Fitting an antibody to a charged helical surface

The site on this XRE family transcriptional regulator from Empedobacter mixes lysines and arginine with acidic residues and tyrosines, across helices and adjoining loops. A binder must cover the nonpolar patches while giving nearby charged groups partners that make up for the water they lose.

The target sequence is: MNHIKILYQKSGCKTIKEFSELVDVPKRTIEDYLYKENKLPLHIFIKVCTAIGIDFESWFNEQIKQ

The starting antibody Fv is: VH: EVQLLESGGGLVQPGGSLRLSCAASGFTLSDDYMAWVRQAPGKGLEWVSLLTDEDDNSYYADSVKGRFTISRDNSKNTLFLQMNRLRVEDTAVYFCVRFSHEMFGAMDLWGRGTLVTVSS VL: DIQMTQSPSTLSASVGDRVTMTCRASQTVGRDLAWYQQKPGKAPKLLIYQASTLASGIPSRFSGSGSGTEFTLTISSLQPDDVATYYCQQYLIYFTFGLGTKVEIK

Modelled complex:
């Protein structure tokens, strides 16, 4: 499961540039997690969840149950 | 009408160079992610390179890294693949492809392909 | 990296048959899987993305299922127009295609 892809989809942003600005993570870094490397570091995961208004613990528990 | 049209294929000797072009029409090329995918005669599909939207971030398959360069010219709405130090195993039909942000790598628009033959 | 194995390599069936082909990934790709149809001398055409979402304009007789490492493309009633080679493709880490399943009519 590519978590950054799911978080981007839930953000409602129309482009990766818009998402990058919203979550304050460089576009290149997001693109590397989209295509080059599928493991999102925890600190980035939490930062992105915080920026888009998703509770990390609740989101993580929901993904495990599914 | 939304189209991709490749050109620049041909016969080249091993060690040679070739530049492929892909003209986009009906959409702005820099709004989408663009890629090259190749298919050796009678064989399956192999991804070659990816160019992201806007910032020209590029990625390459290991088999071509250091030899091929993907780029675009926004004023001509054209994608390029510069192929250097060509090998016989680079012989293939090269397809220009597009995917949108929602597709994430599912390639929804393909060109007709252009044949590159590397032979002595 | 992630290898995709398709089976069978060739499949012969009659018009009207239900046809099933499989794609296996060497490690989990979640639902980041697409299916393509390619006819001789033509570019591939996207059929399915996200494992099961039908692409625009694709007939409803095509369906995809699966997640993780095992995926299936099904044609509910084979038509003459469906004679082609079918490729699966993962897009979790870069892009890897299977070697294809060639579908023929008996």

All structures here are computed, as is every verdict on whether a mutation helps, hurts or leaves binding alone; nothing is measured. Numbering is sequential along each chain. Antibody residues carry VH or VL, and unprefixed residues belong to the target. Each mutant is built from and compared with the reference, the best design so far.

1. What does VL p.Ile93Thr + p.Tyr94Gly do in CDR-L3? The modelled interface improves, and both mutations enter the reference. VL Ile93 lies against Asn38, whereas threonine only grazes Met1, Asn2 and Glu37. VL Tyr94 contacts Tyr35 and Lys36 and shares a backbone hydrogen bond with Tyr35; glycine keeps no steady contact. Elsewhere, VH His101 leaves Thr15, but VH Tyr59 gains packing against Asp32 and Tyr35, and the VH Phe104 backbone bonds to Lys5. A less bulky loop may let the heavy chain settle better, though neither mutation can be credited alone.

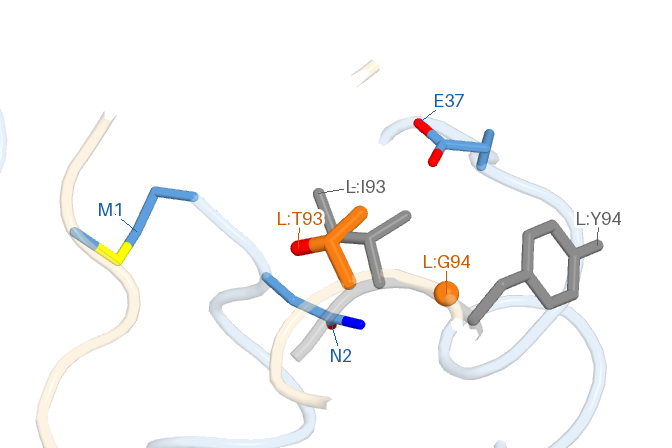
VL p.Ile93Thr + p.Tyr94Gly near Met1, Asn2 and Glu37, with the old binder laid onto the new pose, old side chains gray, new ones orange and target residues blue. Each close-up shows one of several predicted models, with close polar atoms joined by dashes; only those that persist from model to model count as bonds in the text.

2. How does VL p.Asp32Ser + p.Leu92His fare? It is predicted to bind worse. In CDR-L1, serine keeps the hydrogen bond from VL Asp32 to Gln9 but loses its salt bridge to Lys5. In CDR-L3, histidine adds contacts with Met1, Asn2 and Ile6, yet gives up the packing of VL Leu92 against Lys5. That lysine loses both a countercharge and a nonpolar neighbour, which probably outweighs the gains.

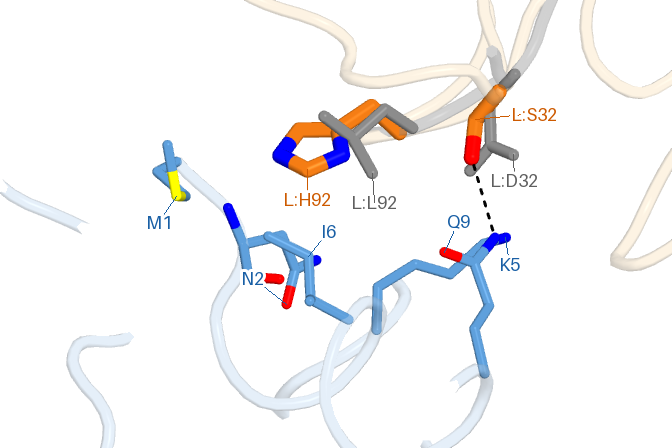
VL p.Asp32Ser + p.Leu92His with Met1, Asn2, Lys5, Ile6 and Gln9.

3. What follows from VH p.Tyr33Val + p.His101Ile? The mutant is far inferior by the score, and its placement on the target is uncertain. In the reference, VH Tyr33 in CDR-H1 hydrogen-bonds to Glu31 and rests against it and Tyr35. VH His101 in CDR-H3 touches Tyr8 and Ile16 and bonds to Tyr35. Neither aliphatic side chain can make those hydrogen bonds, a plausible cause, but the new contacts cannot be read reliably.

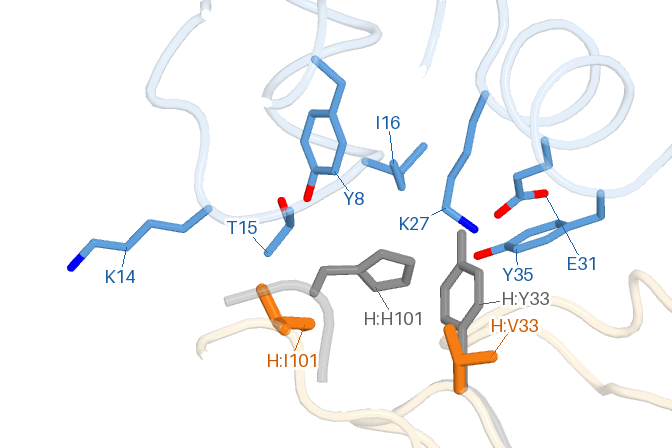
VH p.Tyr33Val + p.His101Ile with Tyr8, Thr15, Ile16, Lys27, Glu31 and Tyr35.

4. And VH p.His101Glu alone? This mutant is predicted to bind better and becomes the reference. The histidine's contacts with Tyr8, Ile16 and Tyr35 give way to packing against Thr15 and a hydrogen bond to the Ile16 backbone. A carboxylate is a good acceptor for an exposed backbone NH, which likely explains the gain.

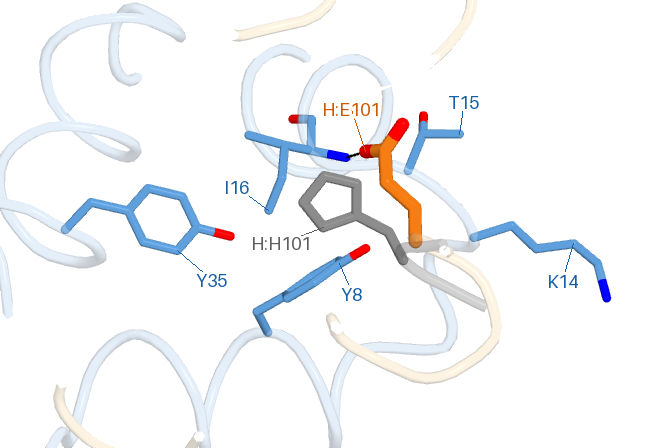
VH p.His101Glu with Tyr8, Lys14, Thr15, Ile16 and Tyr35.

5. What is the effect of VH p.Leu50Asp in CDR-H2? The modelled interface deteriorates sharply, and no dependable pose emerges. VH Leu50 lies against Tyr35. Aspartate offers that ring little nonpolar surface and is costly to strip of water, so the position appears to need hydrophobic character.

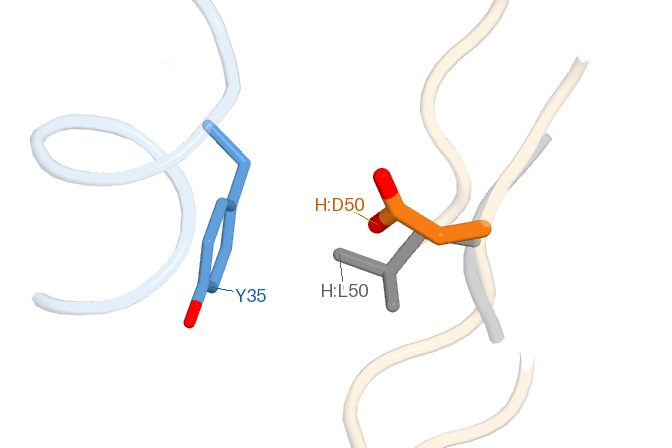
VH p.Leu50Asp beside Tyr35, with the mutant laid onto the earlier design's pose.

6. How does VH p.Asn57Asp, also in CDR-H2, compare? It is inferior by the score. Asparagine packs against Arg28 and hydrogen-bonds to both Arg28 and Glu31. Aspartate keeps the packing and forms a salt bridge with Arg28, but puts negative charge beside Glu31. The amide, able to donate and accept, seems better suited to a spot between opposite charges.

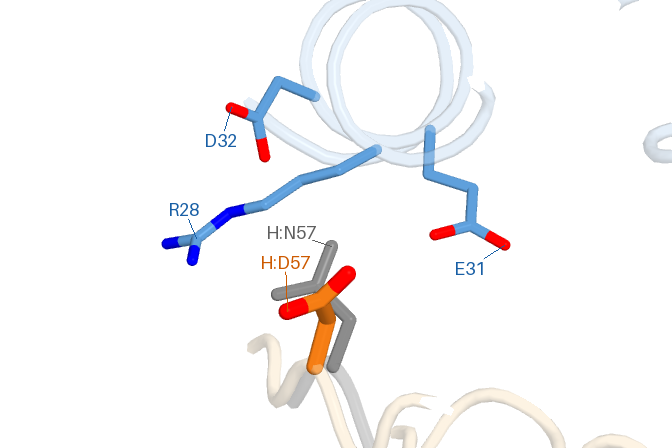
VH p.Asn57Asp with Arg28, Glu31 and Asp32.

7. What comes of VH p.Glu54Asp + p.Phe104Tyr? Predicted binding is essentially unchanged, so the reference stays. The shorter acid in CDR-H2 loses the salt bridge to Lys17. In CDR-H3, tyrosine reproduces the phenylalanine's packing against Tyr8 and Gln9 and its backbone bond to Lys5, while VH Phe99 gains contact with Tyr35. The salt bridge may be dispensable, or small effects may cancel.

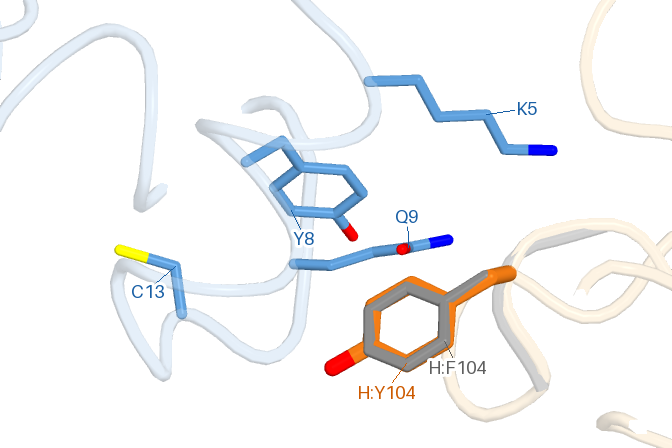
VH p.Phe104Tyr with Lys5, Tyr8, Gln9 and Cys13.

8. Where does VH p.Tyr33Phe + p.Thr52Ile lead? Predicted binding is much worse, with no trustworthy pose. In the reference, VH Tyr33 and CDR-H2's VH Thr52 both lie against Glu31, and the tyrosine hydrogen-bonds to it. Removing both hydroxyls could leave that carboxylate in unwelcome nonpolar surroundings. This fits mutant 3, although neither isolates VH Tyr33.

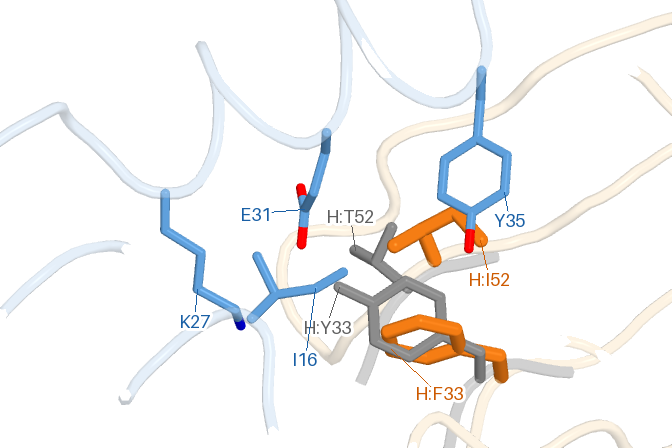
VH p.Tyr33Phe + p.Thr52Ile with Ile16, Lys27, Glu31 and Tyr35.

9. What about VH p.Phe104Trp + VL p.Tyr91Glu? The modelled interface deteriorates. Tryptophan retains the packing against Tyr8 and Gln9, both positions keep their backbone bonds to Lys5, and VH Tyr33 picks up Ile16. The new CDR-L3 glutamate forms no salt bridge with Lys5. These contacts do not explain the decline.

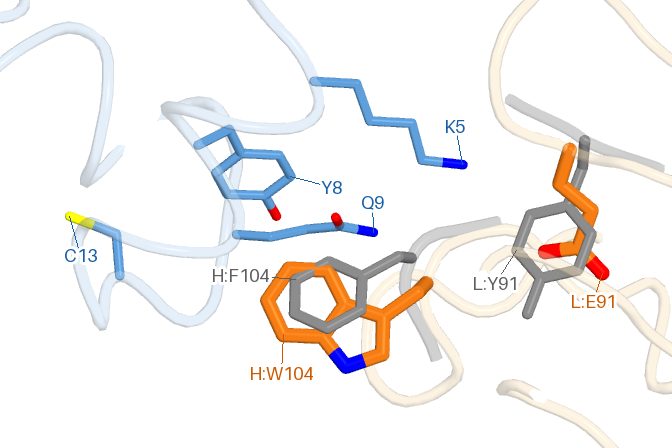
VH p.Phe104Trp + VL p.Tyr91Glu with Lys5, Tyr8, Gln9 and Cys13.

10. How does VH p.Asn57Pro perform? It is predicted to bind worse. Proline still touches Arg28 but loses the hydrogen bonds to Arg28 and Glu31. VH Tyr59 also loses its bond to the Asp32 backbone, and an unfavorable approach of VL Asp1 to Glu37 disappears. As with aspartate, losing the amide's two-sided bonding is the likely cost.

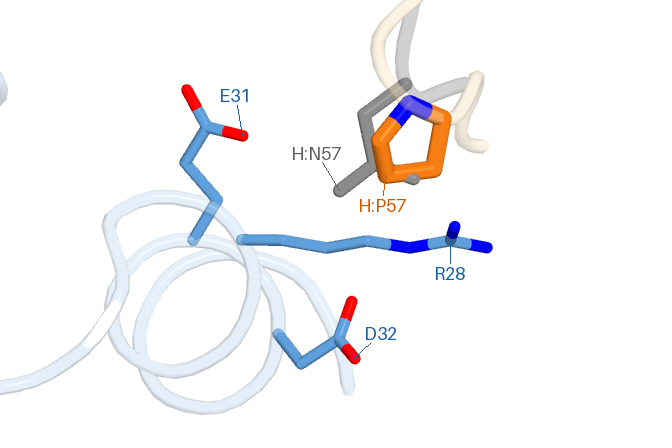
VH p.Asn57Pro with Arg28, Glu31 and Asp32.

11. What happens with VH p.Phe104Gly + p.Ala106Val in CDR-H3? The pair is inferior by the score. Glycine preserves the backbone bond to Lys5 but has no ring to lay against Tyr8 and Gln9. VH position 106 makes no steady target contact either way, and VH Glu101 loses its bond to Ile16. The missing ring is a likely cause, though valine may also disturb the loop.

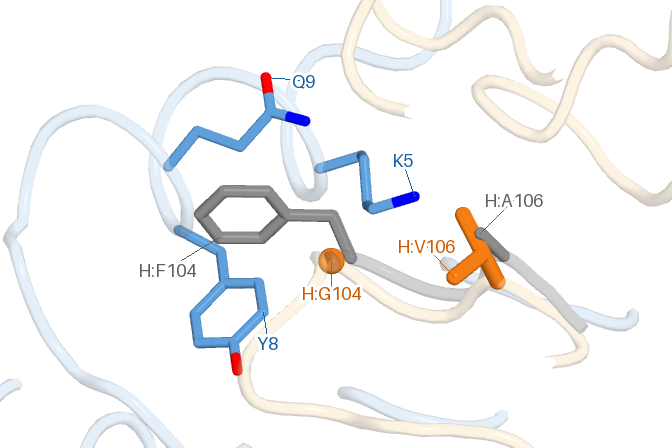
VH p.Phe104Gly + p.Ala106Val with Lys5, Tyr8 and Gln9.

12. How does VL p.Tyr91Trp + p.Thr93Ser turn out? The modelled interface deteriorates greatly. Tryptophan keeps the backbone bond to Lys5 and adds packing against Lys5 and Tyr35; serine, like threonine, only brushes the target's N-terminus. VH Tyr33 gains a bond to Lys27, but VH Glu101 loses its Ile16 bond, and VH Phe104 loses both its Lys5 bond and its Tyr8 contact. The larger ring may win its contacts by displacing CDR-H3.

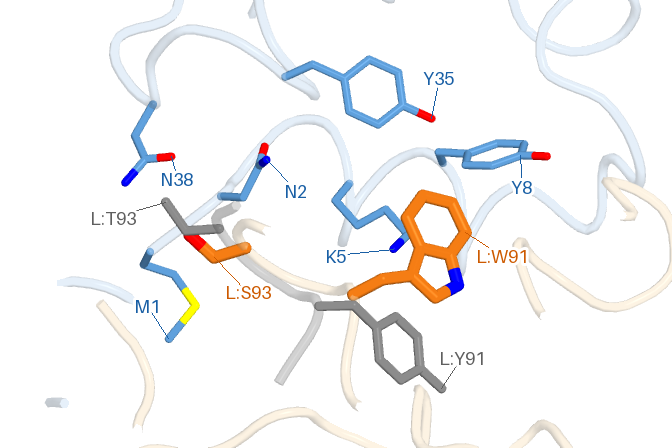
VL p.Tyr91Trp + p.Thr93Ser with Met1, Asn2, Lys5, Tyr8, Tyr35 and Asn38.

13. What does VL p.Tyr91Asn + p.Leu92Val bring? The mutant is predicted to bind worse. The backbone bonds from these positions to Lys5 and Asn2 survive, but the shorter valine touches only Asn2, no longer Lys5. New contacts from VH Asn57, VH Tyr59 and VH Phe99 do not compensate. Lost cover for the lysine may matter, as may the missing tyrosine ring.

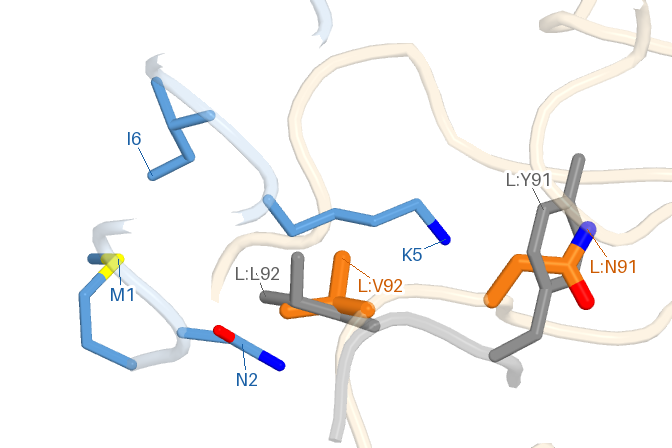
VL p.Tyr91Asn + p.Leu92Val with Met1, Asn2, Lys5 and Ile6.

14. And VL p.Asp32Thr + p.Tyr91Leu? This design is inferior by the score, although VH Phe99 reaches Tyr35 and VL Leu92 reaches Ile6. Leucine retains the backbone bond to Lys5. Threonine, like serine in mutant 2, keeps the Gln9 bond and forfeits the Lys5 salt bridge, suggesting that the charge matters. Every VL Tyr91 replacement also accompanies a decline, but none is tested alone.

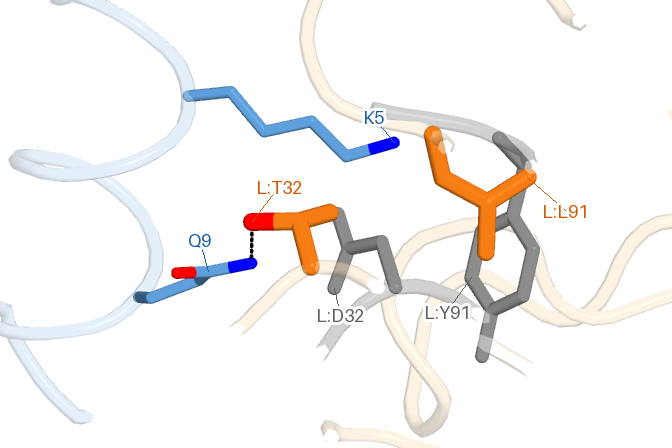
VL p.Asp32Thr + p.Tyr91Leu with Lys5 and Gln9.

15. What results from VH p.Asp55Ser + p.Phe99Leu? The mutant is superior by the score, and both mutations are kept. VH Asp55 in CDR-H2, paired with Lys27 in the starting design, has no steady contact in the reference. Serine hydrogen-bonds to Lys27 and Glu31, and through its backbone to Arg28. Neither residue at VH position 99 in CDR-H3 steadily touches the target, while VH Tyr33 gains Ile16 and VH Tyr59 bonds to the Glu31 backbone. A small neutral hydroxyl plausibly suits the mixed charges, though leucine may contribute indirectly.

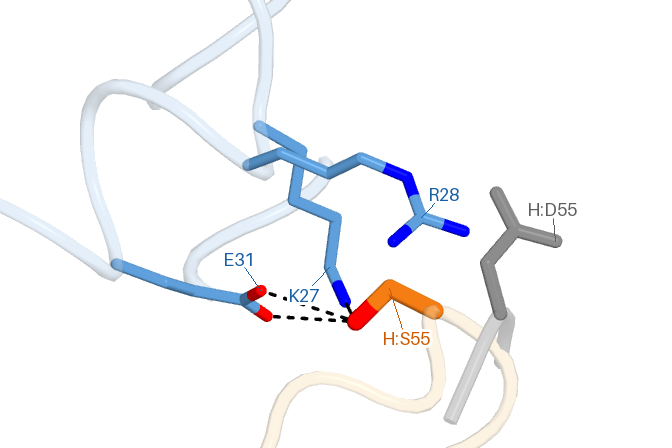
VH p.Asp55Ser with Lys27, Arg28 and Glu31.

Mutant 15 is the best design overall, combining VH p.Asp55Ser + p.Phe99Leu + p.His101Glu with VL p.Ile93Thr + p.Tyr94Gly. It is predicted to bind far better than the start, with a confidently modelled interface.

Its sequence is: VH: EVQLLESGGGLVQPGGSLRLSCAASGFTLSDDYMAWVRQAPGKGLEWVSLLTDESDNSYYADSVKGRFTISRDNSKNTLFLQMNRLRVEDTAVYFCVRLSEEMFGAMDLWGRGTLVTVSS VL: DIQMTQSPSTLSASVGDRVTMTCRASQTVGRDLAWYQQKPGKAPKLLIYQASTLASGIPSRFSGSGSGTEFTLTISSLQPDDVATYYCQQYLTGFTFGLGTKVEIK

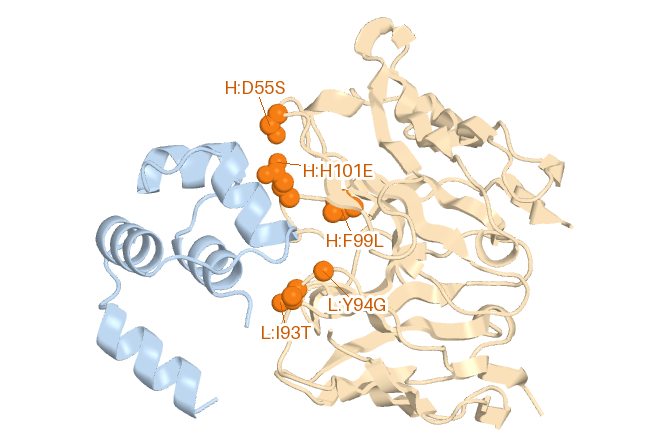
The final complex, with the target pale blue, the binder pale orange and side chains that differ from the start as orange spheres.

Around Lys27, Arg28, Glu31 and Asp32, the predictions favor neutral hydrogen-bonding side chains: VH Tyr33, VH Ser55, VH Asn57 and VH Tyr59, with VH Thr52 alongside. Acids suit places with a clear partner, such as VL Asp32 at Lys5 and VH Glu101 at the Ile16 backbone. Tyr35 takes nonpolar cover from VH Leu50 and VL Phe95, while Tyr8 and Gln9 take phenylalanine or perhaps tyrosine at VH position 104. Near Lys5, the models favor keeping VL Tyr91 and VL Leu92, followed by small residues at VL positions 93 and 94. They argue against adding negative charge beside Glu31 or against Tyr35, stripping Glu31 of polar partners, and gaining light-chain contacts at the expense of CDR-H3.